Designing a nanobody against a bacterial peptidase C51 domain

The starting design is a nanobody modelled against a bacterial peptidase C51 domain-containing protein, of which the target sequence may be just one domain.

Target: MEWCACFVSWCYNQAGKSEPRFAGCEWQGVPWFQSRGQWGARGYENIAPGDAIFFDWDLDGVADHVGLVLGRDGSRVYTVEGNSGDACKIKSYDLNYQCIKGYGLMNW

Starting nanobody: QVQLQESGGGLVQPGGSLRLSCAASGSSIQYAFEGWYRQPPGKQREWVATILFDDRPFYADSVKGRFAISRDNAKNTVYLQMNDLKPEDTAVYYCNALTPSKFSWGQGTQVTVSS

Folding the sequences together gives this model.
Amino acid sequence: MEWCACFVSWCYNQAGKSEPRFAGCEWQGVPWFQSRGQWGARGYENIAPGDAIFFDWDLDGVADHVGLVLGRDGSRVYTVEGNSGDACKIKSYDLNYQCIKGYGLMNW
Amino acid sequence: QVQLQESGGGLVQPGGSLRLSCAASGSSIQYAFEGWYRQPPGKQREWVATILFDDRPFYADSVKGRFAISRDNAKNTVYLQMNDLKPEDTAVYYCNALTPSKFSWGQGTQVTVSS
Repeated sequence: MEWCACFVSWCYNQAGKSEPRFAGCEWQGVPWFQSRGQWGARGYENIAPGDAIFFDWDLDGVADHVGLVLGRDGSRVYTVEGNSGDACKIKSYDLNYQCIKGYGLMNW
Repeated sequence: QVQLQESGGGLVQPGGSLRLSCAASGSSIQYAFEGWYRQPPGKQREWVATILFDDRPFYADSVKGRFAISRDNAKNTVYLQMNDLKPEDTAVYYCNALTPSKFSWGQGTQVTVSS
């Protein structure tokens, strides 16, 4: 079970979405979006608040982490990301940051 | 379906203040977080501020120290207090939240900062 994936799923549930619901980034989260045609590659310009952002830290083709898109400020993508416990963190990345695997595009 | 209504925009002189309101109506008010966005003339919509479900606020660098986001749960309303306004803050302001529909973007409210 991956805490980042549970956090994202929890946020979707709080917003009234019963799906997606996943505890694993690569094995559940990524396929859920890709199989529905709801995937944006790194650099995708039409990301929106509430979309998922998936990361591949070691560039092995396997997603390691997921967060939620808050929005963009210029070329920076702002995210909220969960960790164990009650904490969440706001982080930012360049839109073309090499460790961004892609985006799960929510259909609300 | 939840609907969001922005209000409070207007014409103001540089250095002035405005308070924007984002009122939610509909059958669901369960939001993970709520945010303000703006679209300056001829530019893409950009993030301004977010308030989390536990009331922690976050701001874009361009507005830190001047803008304050807050929530009144009794009124299902989120506010954006904008102080020390500058001409570059001129934009249509939108609110949005995690909702069942992406069409929760409304018409927005125009803020014009001009002498």

Numbering is sequential along each chain rather than by an antibody scheme. The nanobody's F33, W47 and T50 lie against a target strand around L70 and G71, with framework Y37 hydrogen-bonding to its backbone. CDR2 reaches target W10, C88 and I90, while CDR3 meets target A15 and W108. All structures and effects on binding here are predictions, not laboratory measurements.

1. Q: What do F58A in CDR2 and T99S in CDR3 do to the starting design?

A: The pair is computed to be favorable and becomes the working design. A58 still rests on target I90, now joined by binder L52, perhaps because removing the ring makes room. S99 grazes target A15, and binder E46 no longer sits in like-charge proximity to target D73.

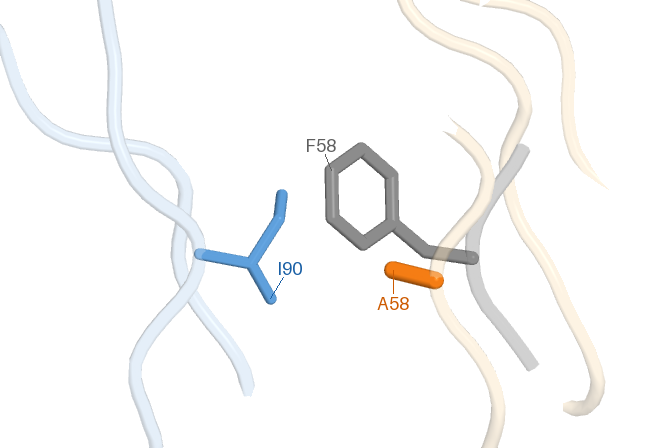
F58A beside target I90, with the old side chain gray, the new one orange and the target's residues blue. Each close-up shows one of several predicted models, with close polar atoms joined by dashes; the text counts only contacts that most of the models share.

2. Q: How do Y31D, T50S and P100T fare?

A: They are computed to be unfavorable and are dropped. The nanobody docks differently: D31 loses tyrosine's light touch on target Q14, and T100 brushes target V80. S50 trades packing on target L70 for a hydrogen bond to the target's R72 backbone, so threonine's methyl may matter.

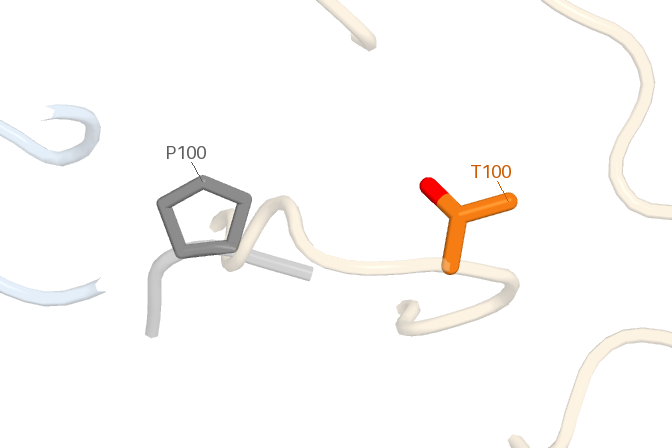
P100T, with the old binder overlaid on the new pose and no target residue near enough to draw.

3. Q: What about Y31D with F53L and D54L?

A: This step is computed to be strongly unfavorable, leaving no reliable pose. The working design's F53 lies against target F7, W10 and C88, a patch that leucine may cover less well than a ring.

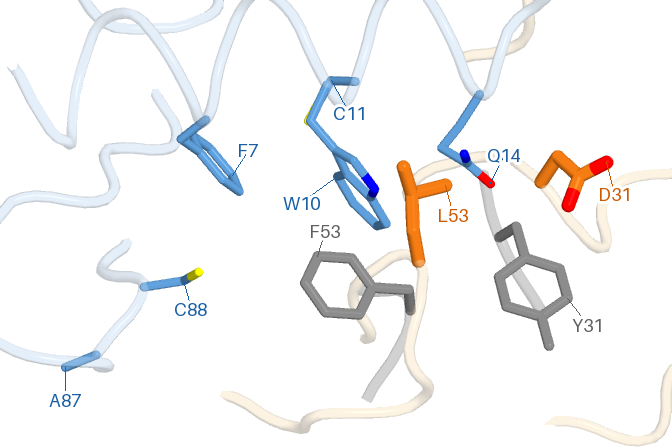
F53L and Y31D with target F7, W10, Q14 and C88.

4. Q: What follows from A58V and S99L?

A: The computed effect is strongly unfavorable, so neither stays. V58 keeps target I90 and L99 settles against target C11 and A15, while binder F53 leaves target C88. CDR3 actually gains contacts, so they do not readily explain the result.

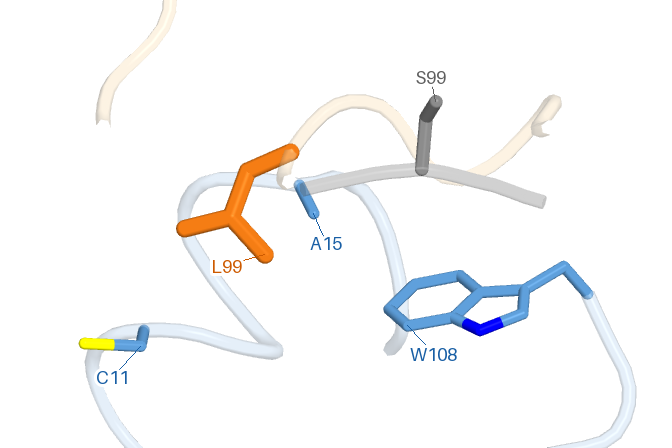
S99L with target C11, A15 and W108.

5. Q: How do A32L, S101G and K102R compare with the working design?

A: They are computed to be about neutral and are not kept. Previously without a steady partner, CDR1 position 32 now meets target C11 and L68, and G101 and R102 skim target W108. Binder F33 loses target L68 and V80, possibly cancelling the gain.

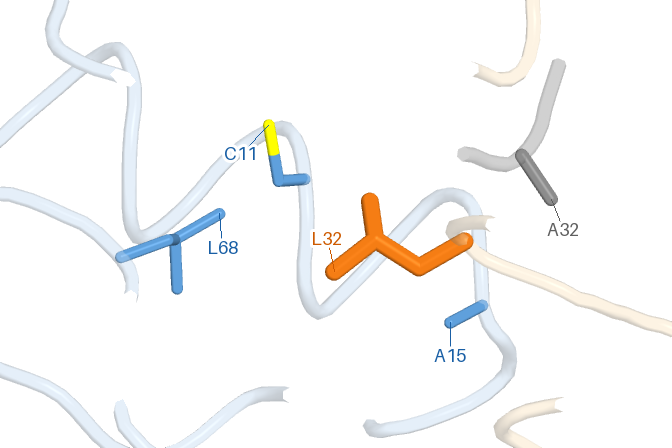
A32L with target C11, A15 and L68.

6. Q: What happens with F33Y, R56L and S101T?

A: The trio is computed to be unfavorable and is set aside. Y33 moves from target L68 and V80 to P49 and L70, hydrogen-bonding to the G50 and V69 backbone. Leucine cannot replace the bonds from binder R56 to the target's D86 and C88 backbone, a plausible cost. T101 finds no steady partner.

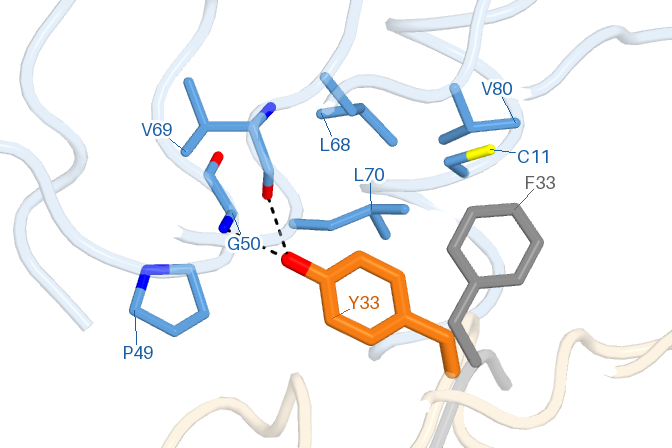
F33Y with target P49, G50, L68, V69, L70 and V80.

7. Q: Within CDR3, what do S99E, P100I and S101D do?

A: They are rejected, being computed to be strongly unfavorable. Unlike proline, I100 bonds to the target's A15 backbone and touches G16, while E99 and D101 only graze the target. Placing acids near nonpolar target A15 and W108 may be costly.

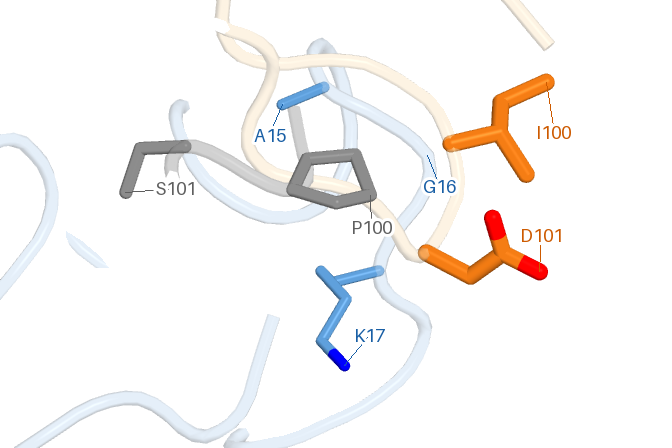
P100I and S101D with target A15, G16 and K17, the old binder overlaid on the new pose.

8. Q: What comes of A32L with P100G and F103L?

A: This combination is computed to be favorable and carries forward. L32 now lies against target C11 and A15, and G100 makes a backbone hydrogen bond with A15, perhaps helped by glycine's flexibility. L103 nestles against target P49 and W108, where phenylalanine only brushed W108. Framework D61 also gains a salt bridge with target R76. No single swap can take the credit.

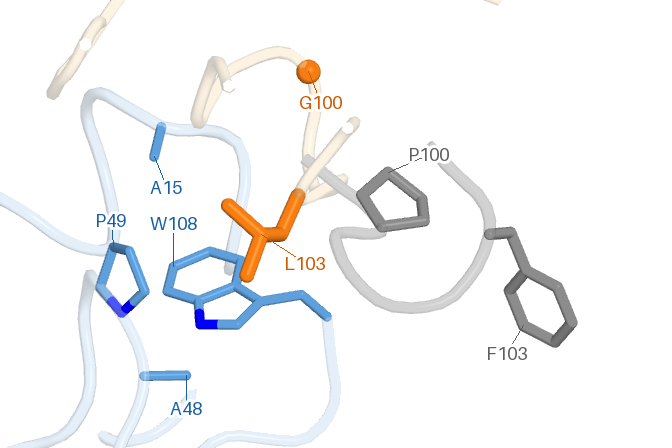
F103L and P100G with target A15, P49 and W108, the old binder overlaid on the new pose.

9. Q: And L52M with S99N?

A: Strongly unfavorable is the computed result, and both are discarded. M52 keeps target I90 and adds V80, while N99 still grazes target A15. However, binder S101 loses its hydrogen bonds to the target's A15 and G16 backbone, suggesting a disturbed CDR3.

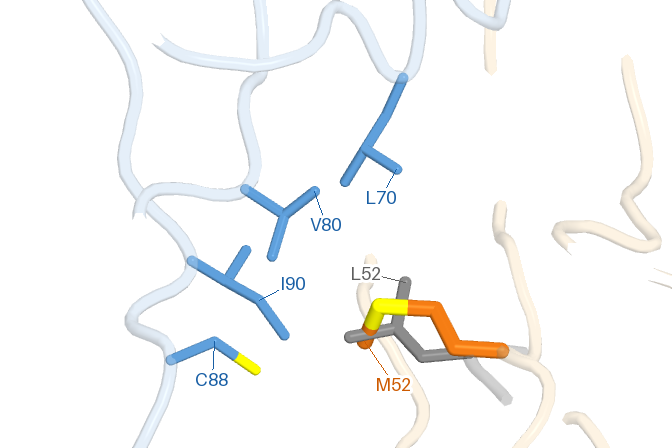
L52M with target L70, V80, C88 and I90.

10. Q: How does the design respond to L98R and S99A?

A: The swaps are computed to be strongly unfavorable, and no dependable pose emerges. Binder L98 normally rests on target W108, so a charge may be poorly suited to this nonpolar contact.

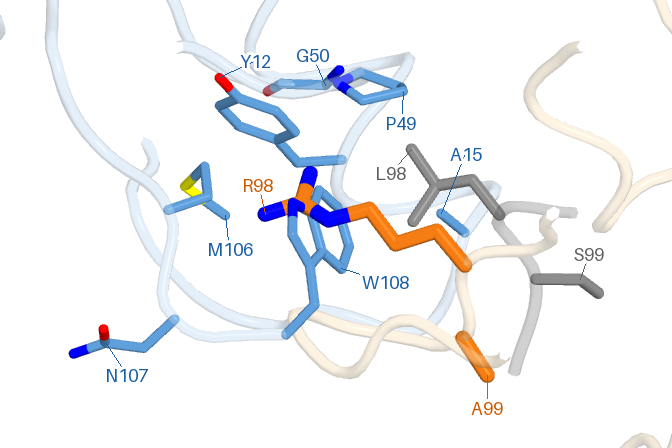
L98R and S99A overlaid on the earlier pose, with target A15, P49 and W108.

11. Q: What is the effect of F53G and S101N?

A: It is computed to be strongly unfavorable, and the pose shifts. Glycine has no side chain to lay on target W10, and N101 gives up the bonds to target A15 and G16 for a slight touch on I90. Either loss could unseat the nanobody.

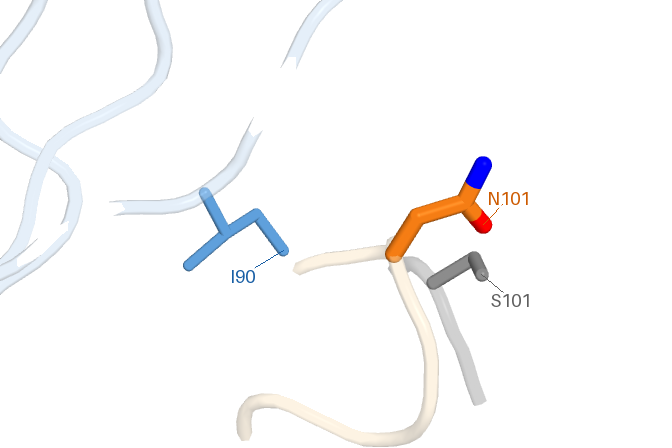
S101N with target I90, the old binder overlaid on the new pose.

12. Q: What do D54E, L98E and G100D bring?

A: The set is computed to be strongly unfavorable, with no trustworthy pose. It replaces both the leucine on target W108 and the glycine bonded to target A15. With step 10, this suggests that neither charge suits position 98, though other swaps accompany both.

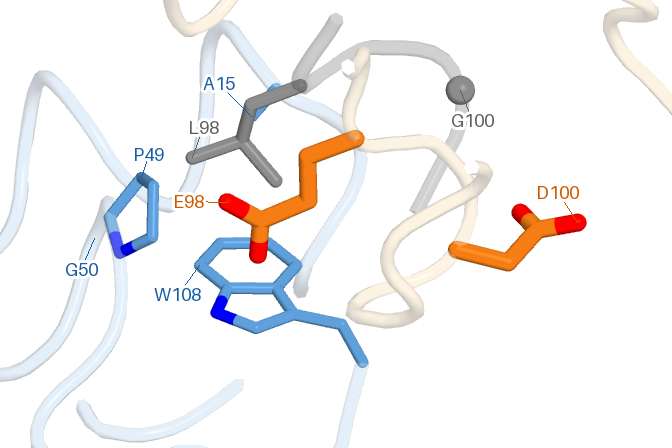
G100D and L98E overlaid on the earlier pose, with target A15, P49 and W108.

13. Q: Where do L32Y, F33K and F53L lead?

A: They are computed to be unfavorable and go no further. In a different pose, Y32 has no steady partner, K33 bonds to target R36 and Q38, and L53 meets target N107. Lysine is probably a poor match for target L68, L70 and V80, which F33 covers.

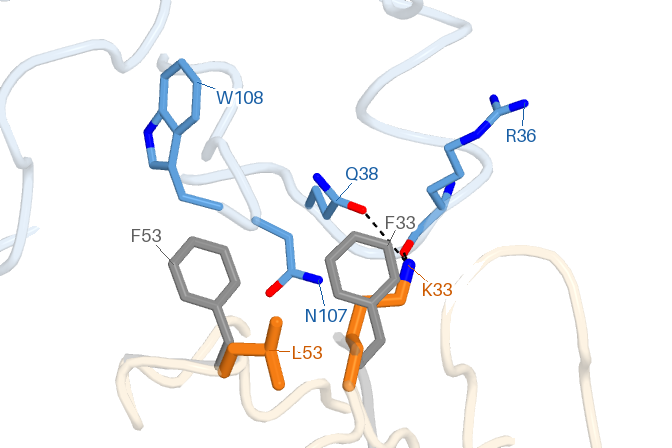
F33K and F53L with target R36, Q38 and N107, the old binder overlaid on the new pose.

14. Q: How do L52K and S99R turn out?

A: The computed outcome is strongly unfavorable. The nanobody docks differently, with K52 abandoning target I90 for a salt bridge to D73 and R99 losing touch with target A15. The ion pair apparently cannot make up for the original fit.

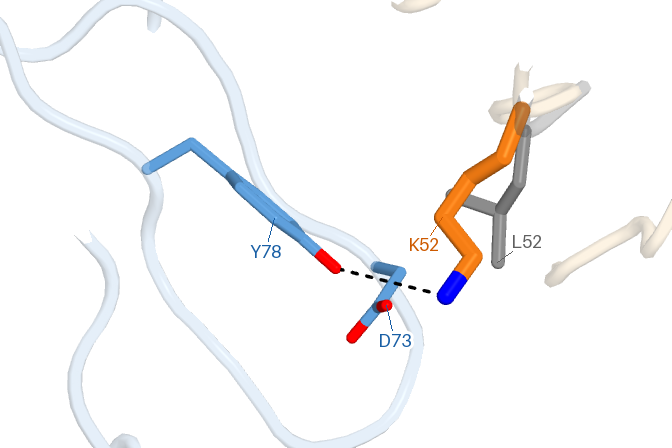
L52K with target D73 and Y78, the old binder overlaid on the new pose.

15. Q: What about T50V and L103M?

A: This step is computed to be unfavorable and is not retained. V50 still meets target L70, and M103 still meets target P49 and W108. Binder D61 slips off target Y78, but the contacts otherwise offer little explanation.

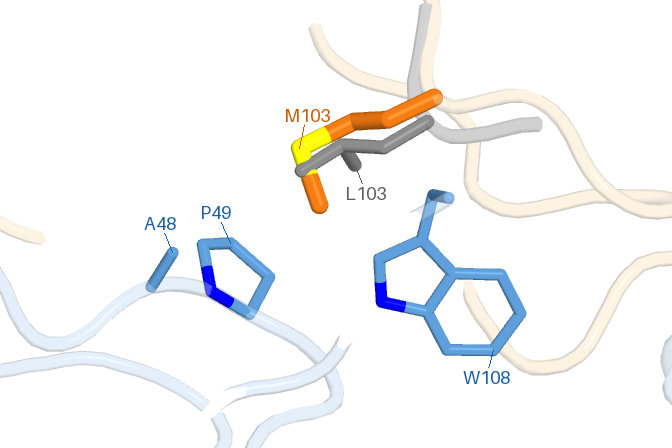
L103M with target A48, P49 and W108.

16. Q: What do F33W and S101G do?

A: Together they are computed to be favorable and enter the working design. W33 keeps target L68, L70 and V80 and adds V69, so the larger ring plausibly fills this nonpolar patch better. G101 retains the backbone bond to target A15 but loses the bond to G16, while framework W105 gains target P49.

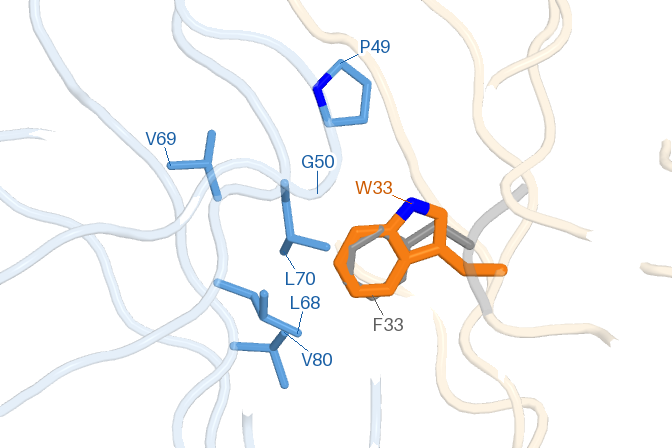
F33W with target L68, V69, L70 and V80.

17. Q: How do G100F and K102Y fare?

A: The pair is computed to be strongly unfavorable and is dropped. F100 loses the backbone bond to target A15 and merely skims Q14 through G16, while Y102 loses lysine's light contact with target W108. The loop may accommodate a ring poorly here.

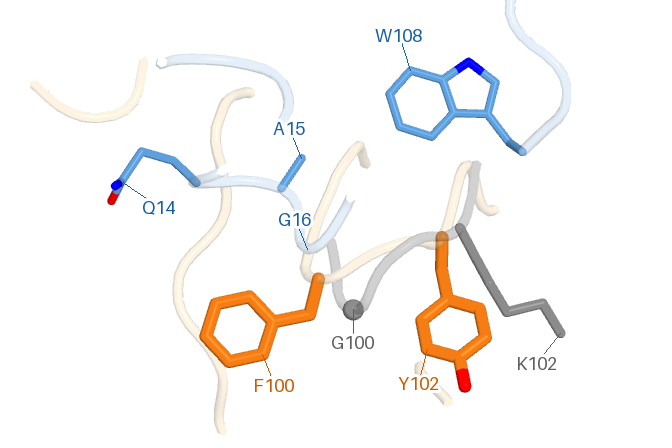
G100F and K102Y with target Q14, A15, G16 and W108.

The best design comes from step 16 and carries A32L, F33W, F58A, T99S, P100G, S101G and F103L. It is computed to be far more favorable than the start, with a confidently predicted interface.

Final nanobody: QVQLQESGGGLVQPGGSLRLSCAASGSSIQYLWEGWYRQPPGKQREWVATILFDDRPAYADSVKGRFAISRDNAKNTVYLQMNDLKPEDTAVYYCNALSGGKLSWGQGTQVTVSS

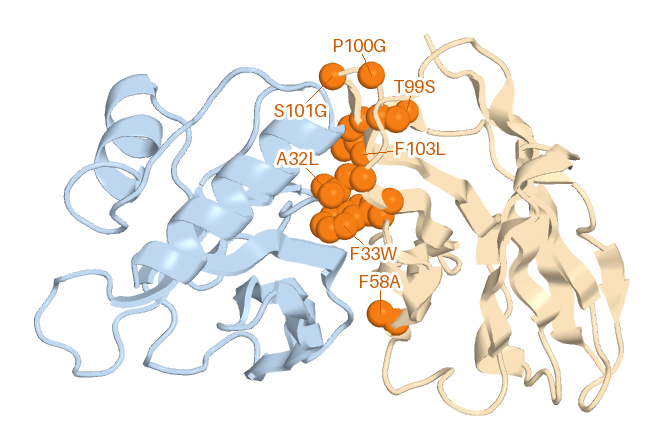
The final complex, with the target pale blue, the binder pale orange and side chains that differ from the start as orange spheres.

What does this target want? Since swaps always came in groups, each preference is an inference. The predictions favor nonpolar coverage: binder W33 on target L68, V69, L70 and V80, L32 on target C11 and A15, and F53 on target W10. They favor leucine at 52 and a small alanine at 58 against target I90, and leucines at 98 and 103 against target P49 and W108. Serine at 99 and glycines at 100 and 101 accompany backbone bonding to target A15. Binder T50 on target L70 and R56 at the target's C88 backbone are worth keeping, as are the untested framework contacts of Y37 and W47.

The predictions disfavor charges at binder positions 33, 52 and 98, smaller side chains at 53, and bulky or charged ones at 99 and 100. Additional contacts alone do not ensure better predicted binding.